# Reshaping a minibinder against a STAS/SEC14 domain

The surface this minibinder covered was mostly helical: a strip of alanines, valines and other hydrophobic residues, bordered by positively charged side chains and a loop tyrosine. It belonged to a STAS/SEC14 domain-containing protein from Chloroflexota.

Target sequence: MSCTEIVHHKNKSIVLVNLANCSPQSTFTILDEAADVIAKSAPKSALILTDSTNATYNSEVSTAMKNFSAKNTPYVKGSAVVGADAMRKVLVAAIRVATKRDIRTFDTREQAMDWLVSL

The starting binder, 90 residues long: NLSPGGRRAQRRRFQRLLRRMVQQMRNLSDFILEQQGLEPLPPGEMEEFYEELGNVPVDQFDTQEELEEFAIREHERYMRELIRELKRRQ

Here is the predicted structure of the unmutated complex.
């Protein structure tokens, strides 16, 4: 059973990285799986939705998210994050500045998916 | 509107949150510079900005979301301007 899945929205595919309610250990495993899925994408083509609702945040998760983002940058057209708390919002903004990736936070999955498919 | 005790409690929560957000920003500063191909700055070079941001009067924010958006926007603006300046010097 995988927490990384392909979701279809308005005839486009989005890679859903479901971290909702996850411990740090589950987060590491899910991010590793997601990275493998994303790496199968054509360059700069992947649309990523990460759901961080109630996911545990600590320095190890922060490092894992930074590494995940850096690793997948060649494949990613855009990234959206929902469910982010304040610390994760700071991390997302730092990644955006650091990598110049188009990564944004949204209040709902629907808003995030609408933005992703508009790219 | 909150009672006087509720406003004091909210102010304390917002102050703690802002300081935690600023500490997270400090912890990410070297990562941001490294990803942009820049050398780490000497210790303390960004501290005036972080101290100023961390001491913003939190009474001006009605919601936690307003505080978060303000702090993040200020940090992004500062870091983008700093990166632009450092690259100009190269």
């Amino acid at each position: 059973m995988s927490c990384t899945e392909i979701v279809h929205h308005k005839n486009k595919s989005i890679v859903l990285v479901n971290l909702a309610n996850c411990s740090p250990q589950s987060t590491f495993t899910i991010l590793d799986e997601a990275a493998d899925v994303i790496a199968k994408s054509a360059p700069k083509s992947a649309l990523i939705l990460t759901d961080s609702t109630n996911a545990t945040y600590n320095s190890e998760v922060s490092t894992a998210m930074k590494n995940f983002s850096a690793k997948n940058t060649p494949y990613v057209k855009g990234s959206a994050v929902v469910g982010a708390d304040a610390m994760r919002k700071v991390l997302v903004a730092a990644i955006r500045v650091a990598t110049k990736r188009d990564i944004r936070t949204f209040d709902t999955r629907e808003q995030a998916m609408d933005w992703l498919v508009s790219l | 509107n909150l009672s006087p005790g509720g406003r004091r409690a909210q102010r304390r929560r917002f102050q703690r949150l802002l300081r935690r957000m600023v500490q997270q920003m400090r912890n990410l500063s070297d990562f941001i510079l490294e990803q942009q191909g820049l050398e780490p700055l000497p210790p303390g070079e960004m501290e005036e900005f972080y101290e100023e941001l961390g001491n913003v009067p939190v009474d001006q924010f009605d919601t936690q979301e307003e505080l978060e958006e303000f702090a993040i926007r200020e940090h992004e603006r500062y870091m983008r301007e700093l990166i632009r300046e450092l690259k100009r010097r190269q």

Every structure and change in binding here was computed rather than measured, so each is at best a plausible estimate.

At the start, the binder's first helix laid Met21, Met25, Leu28, Phe31 and Ile32 along the strip, while its Gln24 hydrogen bonded to target Tyr57. Its third helix ran alongside, contributing Glu68, Ile72, Glu76 and Arg80. Each mutant was made from the working design, meaning the best one so far, and compared with it.

## 1. Q24L, Q35F and Q36Y

When we introduced Q24L, Q35F and Q36Y, we saw far looser predicted binding. Binder Leu24 reached target Leu91, but could not make glutamine's hydrogen bonds to target Tyr57 and the Met87 backbone. The new rings at 35 and 36 added contacts with target Thr99 and Lys100. That extra packing apparently did not repay the lost polar bonds.

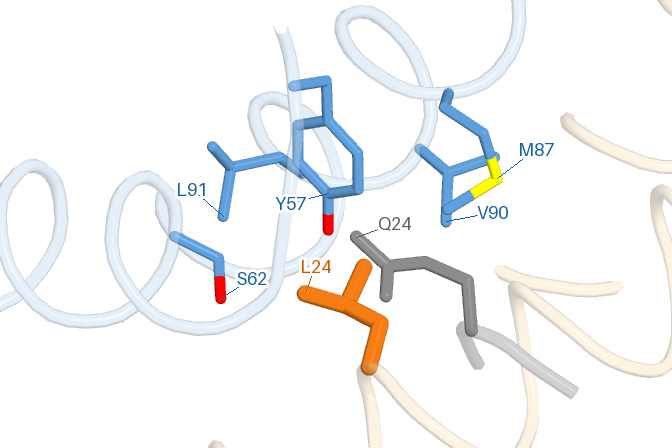
Q24L near target Tyr57, Met87 and Leu91, with the old side chain in gray, the new one in orange and target residues in blue. Here and below, any dashes link polar atoms that lie close in one sampled model; a bond that most other predictions lack is treated as absent in the text.

## 2. L28A and L82F

The predicted affinity of the L28A, L82F mutant came out far behind the working design's. Binder Leu28 had nestled among target Lys66, Val90, Leu91 and Ala94, whereas binder Leu82 had no consistent contact. Alanine may have left a central gap, but the mutant could not be placed reliably on the target.

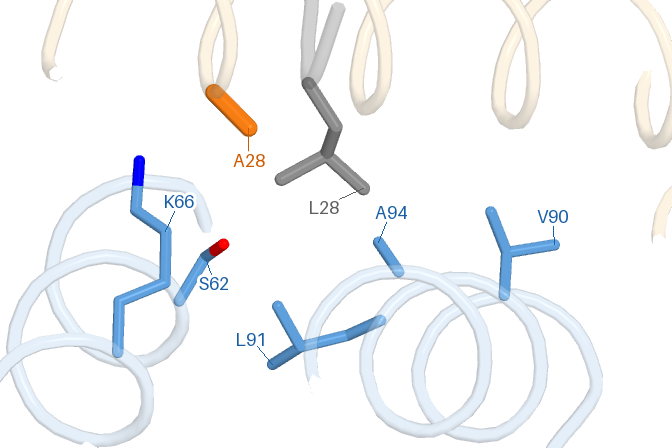
L28A laid onto the earlier design's pose, near target Lys66, Val90, Leu91 and Ala94.

## 3. M21K, Q35Y and R80I

Computed for M21K, Q35Y and R80I: much weaker binding to the target. Binder Met21 had rested against target Ala86, Met87 and Val90, a greasy spot where lysine's charge may have been unwelcome. Binder Gln35 and Arg80 had touched target Ala98 and Val97, respectively. With no trustworthy arrangement for the new complex, the cause stayed uncertain.

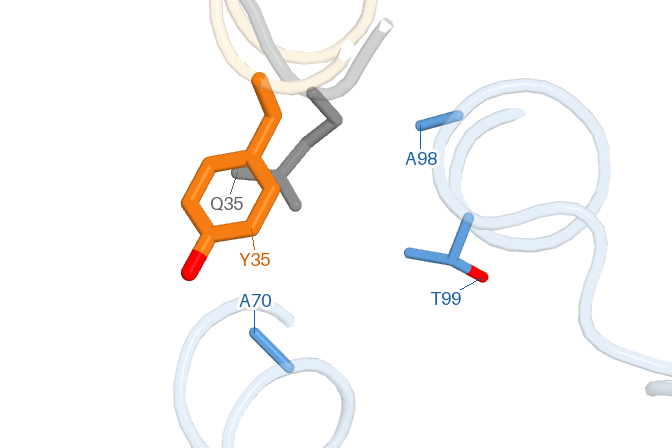
Q35Y laid onto the earlier design's pose, near target Ala70, Ala98 and Thr99.

## 4. Q24W and E76Q

With Q24W and E76Q introduced, modelled binding became far looser. Binder Trp24 spread across target Tyr57, Ser62, Met87 and Leu91 but, like leucine before it, gave up glutamine's hydrogen bonds. Neighbouring binder residues Met21 and Leu28 also lost contacts, suggesting crowding. On the third helix, binder residue 76 kept target Ala93 but let go of Val97.

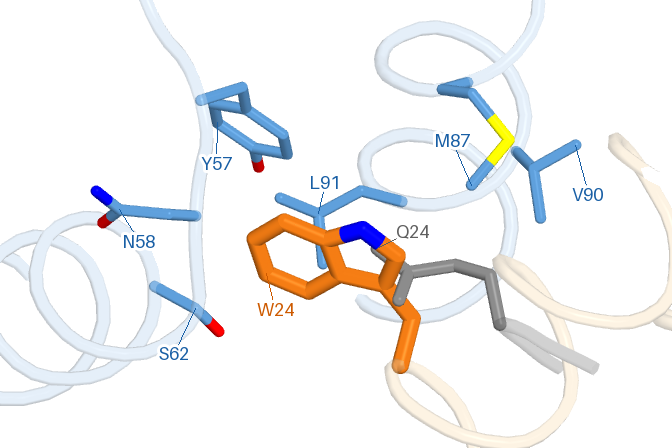
Q24W beside target Tyr57, Ser62, Met87 and Leu91.

## 5. F31W, Q36R and H75Y

Set against the working design, the F31W, Q36R, H75Y mutant came out ahead in predicted affinity. Binder Trp31 kept phenylalanine's contacts with target Lys66, Ile95 and Ala98 and extended to Ala94, plausibly because small alanines leave room for a broad ring.

Binder Arg36 retained the hydrogen bond to the target's Val97 backbone, lost the one to Ala98, and lay against Ala98 and the similarly charged Lys100. Binder Tyr75 stayed off the interface. The individual effects could not be separated, and all three replacements entered the working design.

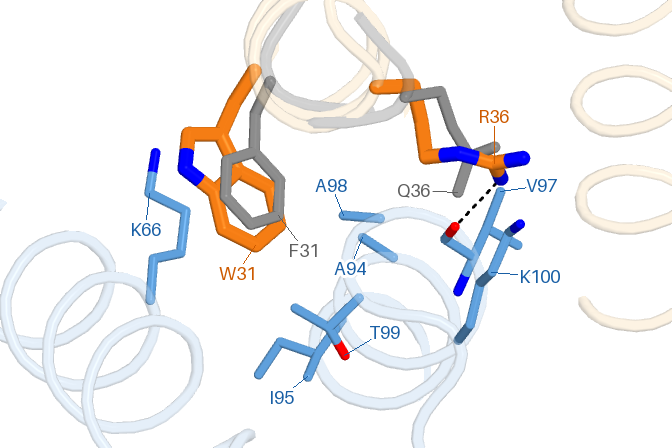
F31W and Q36R with target Lys66, Ala94, Ile95, Val97, Ala98 and Lys100.

## 6. E76S and R80Y

Weaker binding was computed for E76S and R80Y. In the working design, binder Glu76 touched target Ala93 and Val97 and formed a salt bridge with Arg96. Short, neutral serine lost these, while binder Tyr80 met target Val90 and Ala93 instead of Val97. The whole binder shifted, suggesting that the original pair had helped hold it in register.

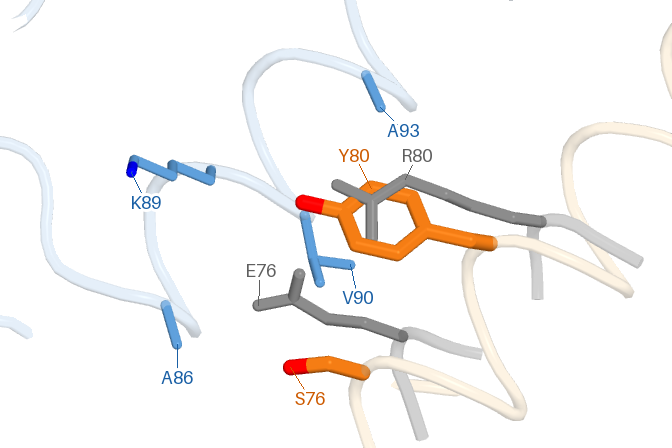
R80Y and E76S near target Ala86, Val90 and Ala93, with the old binder laid onto the new pose.

## 7. Q24E and L28D

When we introduced Q24E and L28D, we saw tighter predicted binding. Binder Glu24 preserved the hydrogen bond to target Tyr57, though it left Met87. Binder Asp28 gave up leucine's contacts with target Val90 and Leu91 but formed a salt bridge with Lys66, which also gained a hydrogen bond from the backbone of binder Asn27. Pairing that lysine's charge probably offset the lost hydrophobic contact. Both replacements were carried forward.

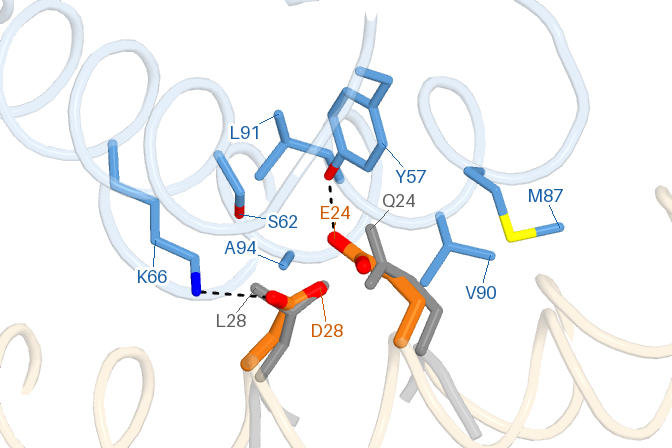
L28D and Q24E among target Tyr57, Lys66, Val90 and Ala94.

## 8. Q10R and E34A

The predicted affinity of the Q10R, E34A mutant came out about even. Neither position on the binder's first helix engaged the target steadily, before or after. The hydrogen bond between binder Asn27 and target Lys66 disappeared at no evident cost, and the working design stayed unchanged.

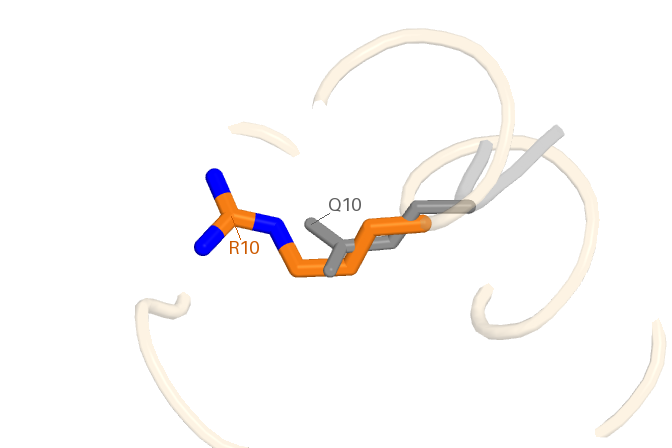
Q10R, with no target residue close enough to be drawn.

## 9. E24S, D28A and W31F

Computed for E24S, D28A and W31F: weaker binding. Each replacement shrank an interface side chain. Binder Ser24 lost the hydrogen bond to target Tyr57, binder Ala28 lost the salt bridge and only grazed target Lys66, and binder Phe31 fell short of target Ala94. Any of these losses could have contributed.

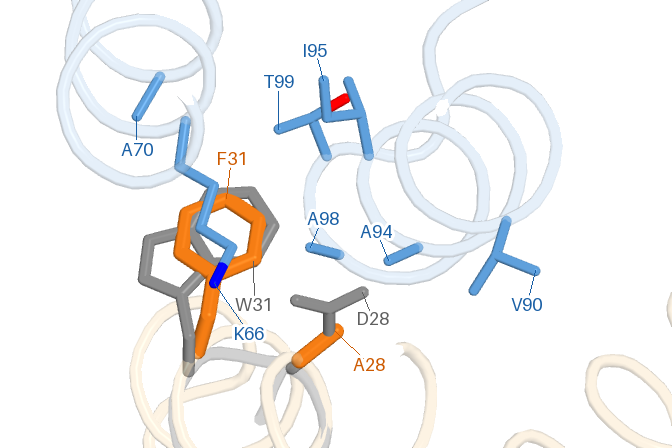
W31F and D28A near target Lys66, Ala94, Ile95 and Ala98.

## 10. R20W, M21A and I32T

Introducing R20W, M21A and I32T loosened predicted binding. Binder Trp20 did not maintain arginine's contact with target Met87, and binder Ala21 left target Ala86 and scarcely reached Val90. Binder Thr32 gained a hydrogen bond to the target's Ala94 backbone, but thinner hydrophobic coverage of the strip seemed to outweigh it.

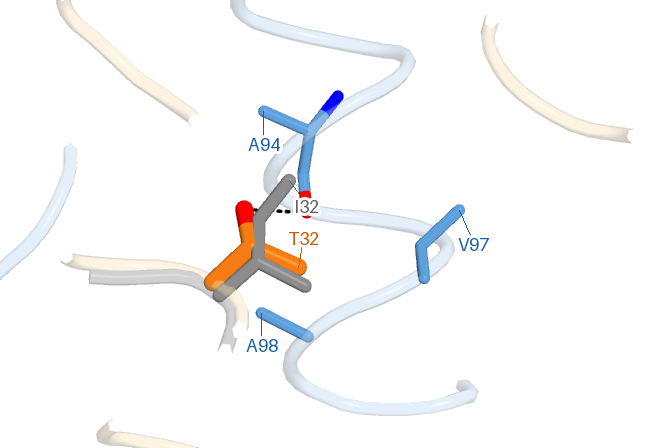
I32T beside target Ala94, Val97 and Ala98.

## 11. D28E and R36E

In modelled affinity, the D28E, R36E mutant fell behind the working design. Binder Glu28 kept the salt bridge to target Lys66 and added a hydrogen bond to Ser62. Binder Glu36 paired with target Lys100, but lost the Val97 backbone bond and the packing against Ala98 and Lys100. Arginine's fit may have mattered more than matching charges, although the longer acid at 28 could also have hurt.

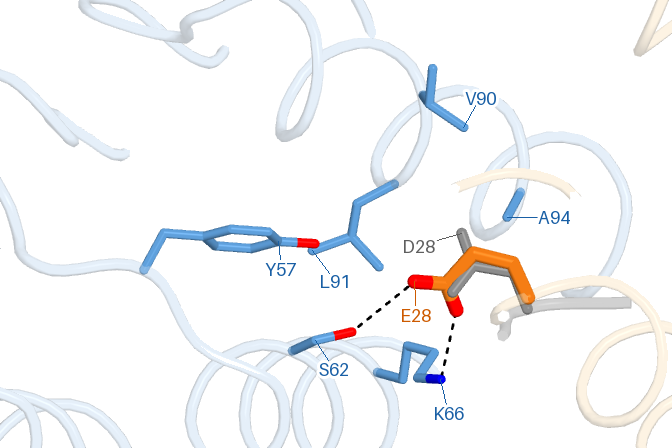
D28E near target Ser62, Lys66 and Ala94.

## 12. R20Y and Q35A

Essentially unaltered binding was computed for R20Y and Q35A. Binder Tyr20 leaned on target Met87 as arginine had, and binder Ala35 still reached target Ala98. These simple contacts seemed to need no particular polar group. Neither replacement was kept.

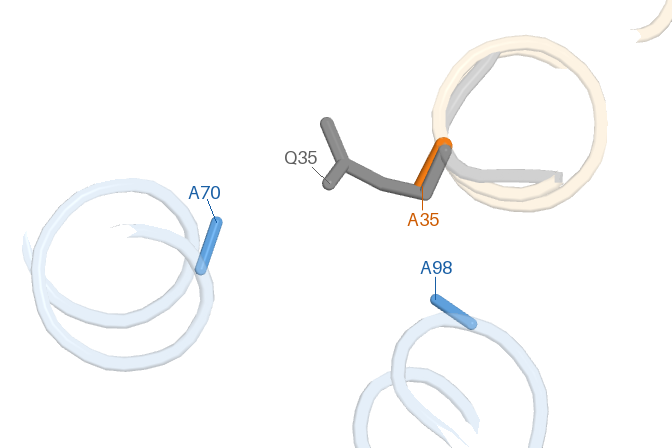
Q35A with target Ala70 and Ala98.

## 13. F14Y, D28L and Q35L

When we introduced F14Y, D28L and Q35L, predicted binding held roughly steady. Restoring binder Leu28 sacrificed the salt bridge with target Lys66 but recovered Val90 and Leu91, suggesting two comparable ways to fill this site. Binder Leu35 still touched target Ala98, and binder Tyr14 made no lasting contact. The working design kept its existing residues.

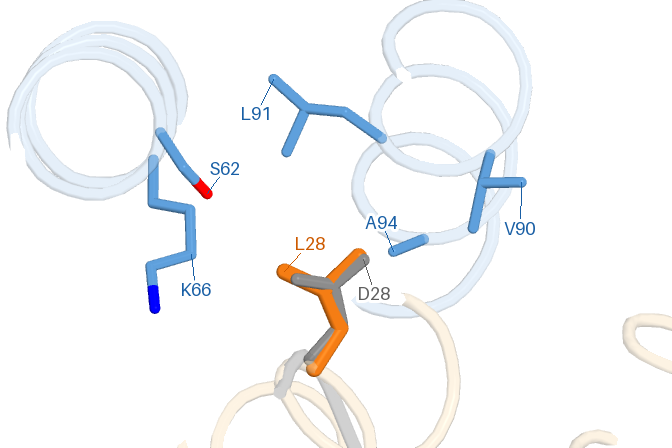
D28L among target Lys66, Val90, Leu91 and Ala94.

## 14. E39P and Q64E

The expected affinity of the E39P, Q64E mutant came out about level. Binder position 39 lay in a loop, where proline is usually easier to accommodate, and 64 lay in the third helix. Neither engaged the target in either form, and neither replacement was adopted.

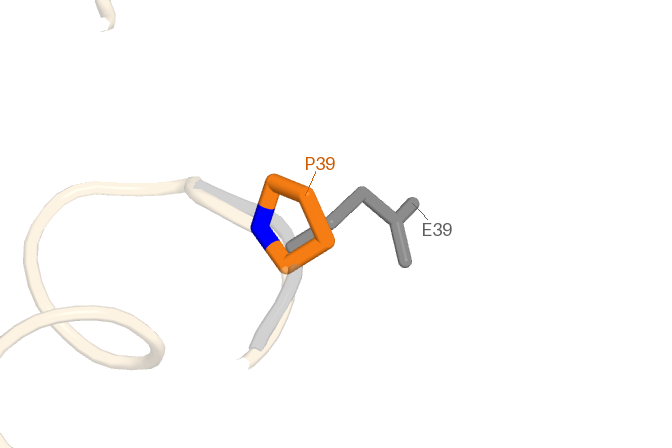
E39P, with no target residue near enough to appear.

## 15. M21E, I32M and R36Y

Computed for M21E, I32M and R36Y: weaker binding to the target. The contacts explained little, since binder Met32 kept isoleucine's partners and binder Tyr36 still bonded to the target's Val97 backbone. One possible cost was the charge of binder Glu21, pressed against nonpolar target Ala86, Met87 and Val90.

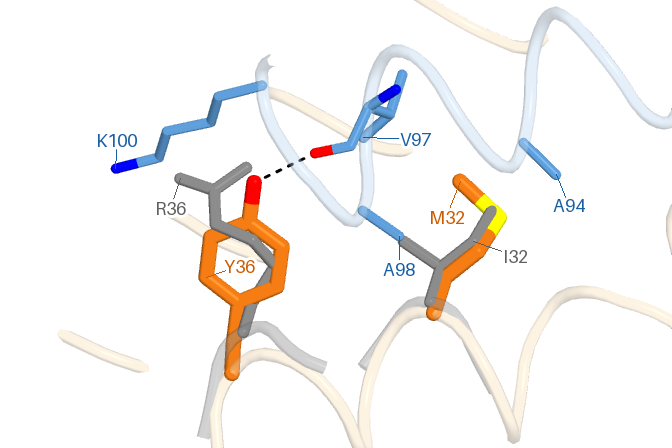
R36Y and I32M beside target Ala94, Val97, Ala98 and Lys100.

## 16. M21I, N27Y and D28W

With M21I, N27Y and D28W in place, we saw much looser modelled binding. Binder Tyr27 hydrogen bonded to target Thr63, and binder Trp28 reached target Ser62 and Leu91, but target Lys66 lost its salt bridge and its bond to the binder's backbone. Binder Ile21 and Met25 also missed target Val90. The adjacent bulky rings may have disturbed how the helix sat.

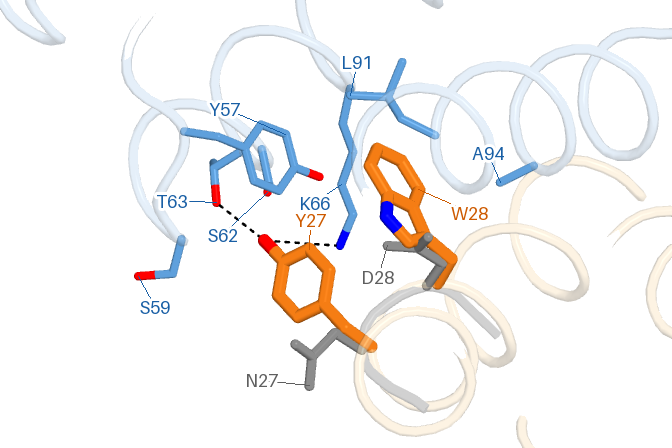
D28W and N27Y near target Ser62, Thr63, Lys66 and Leu91.

## 17. D28V, W31Y and E76W

The D28V, W31Y, E76W mutant trailed far behind in predicted affinity. Removing the two acids eliminated their salt bridges to target Lys66 and Arg96, and the binder shifted. Its Tyr31 left the patch around target Ala94 and Ala98 to hydrogen bond with Thr73 and Arg101, while binder Met21 and Glu24 lost target Val90. The new contacts were apparently poor substitutes.

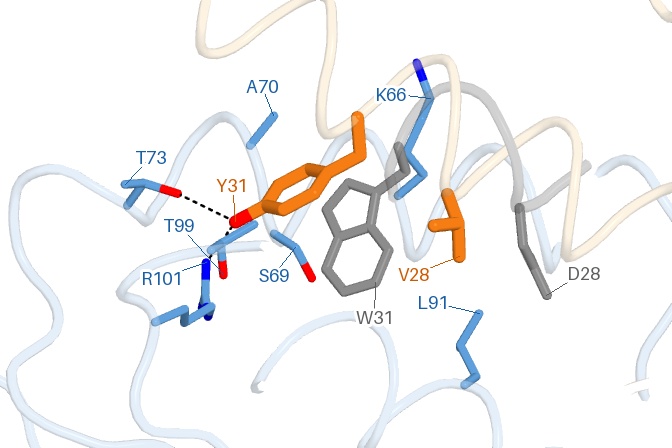
W31Y and D28V near target Lys66, Thr73, Leu91 and Arg101, with the old binder laid onto the new pose.

## 18. Q10R, E24L and D28L

Weaker binding was computed for Q10R, E24L and D28L. Binder Leu24 touched target Tyr57 without hydrogen bonding, binder Leu28 traded the salt bridge for contact with target Leu91, and binder Arg10 stayed off the interface. Because Q10R and D28L had been tolerated in other combinations, E24L was the likeliest cause.

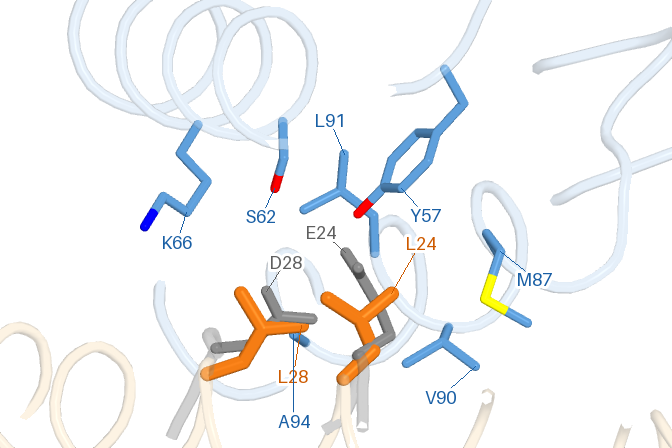
D28L and E24L with target Tyr57, Lys66, Met87 and Leu91.

## 19. L17I, R20I and D28F

Introducing L17I, R20I and D28F gave looser predicted binding. Binder Phe28 gained target Leu91 but could not pair with the charge of Lys66, and its rigid ring may have fitted less easily than leucine. Binder Ile17 only brushed target Ala86, where leucine had made firm contact, while binder Ile20 kept target Met87.

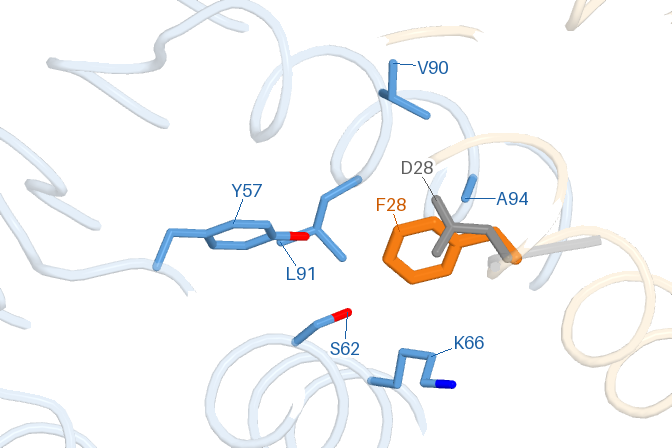
D28F near target Lys66, Val90, Leu91 and Ala94.

## What this target wants from a binder

The best design overall was mutant 7, carrying Q24E, L28D, F31W, Q36R and H75Y. It was predicted to bind far better than the starting binder, with a confidently modelled interface.

Final sequence: NLSPGGRRAQRRRFQRLLRRMVQEMRNDSDWILEQRGLEPLPPGEMEEFYEELGNVPVDQFDTQEELEEFAIREYERYMRELIRELKRRQ

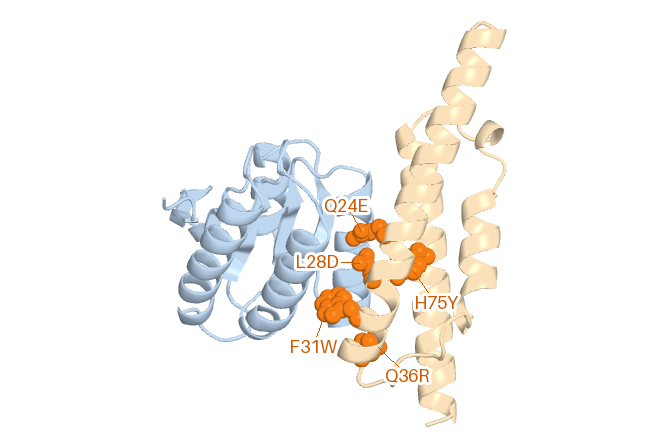
The whole final complex, with the target in pale blue, the binder in pale orange and side chains that differ from the start as orange spheres.

The predictions favored a first helix that covered the hydrophobic strip and met its polar neighbours, although replacements always came in groups, so single-position preferences remain inferences. Binder position 24 did best with glutamate or glutamine hydrogen bonding to target Tyr57. Position 28 suited either aspartate, paired with target Lys66, or leucine, reaching target Val90 and Leu91. Binder Met21, Met25, Trp31 and Ile32 supplied the hydrophobic coverage, and binder Arg36 held the target's Val97 backbone. On the third helix, binder Glu68 and Glu76 paired with target Lys89 and Arg96.

Binder positions 20 and 35 tolerated some variety, and mutants confined to residues off the interface changed little. The predictions disfavored combinations that broke the bond to target Tyr57, made binder position 21 charged or tiny, put alanine or an aromatic ring at 28, or removed the acid at 76.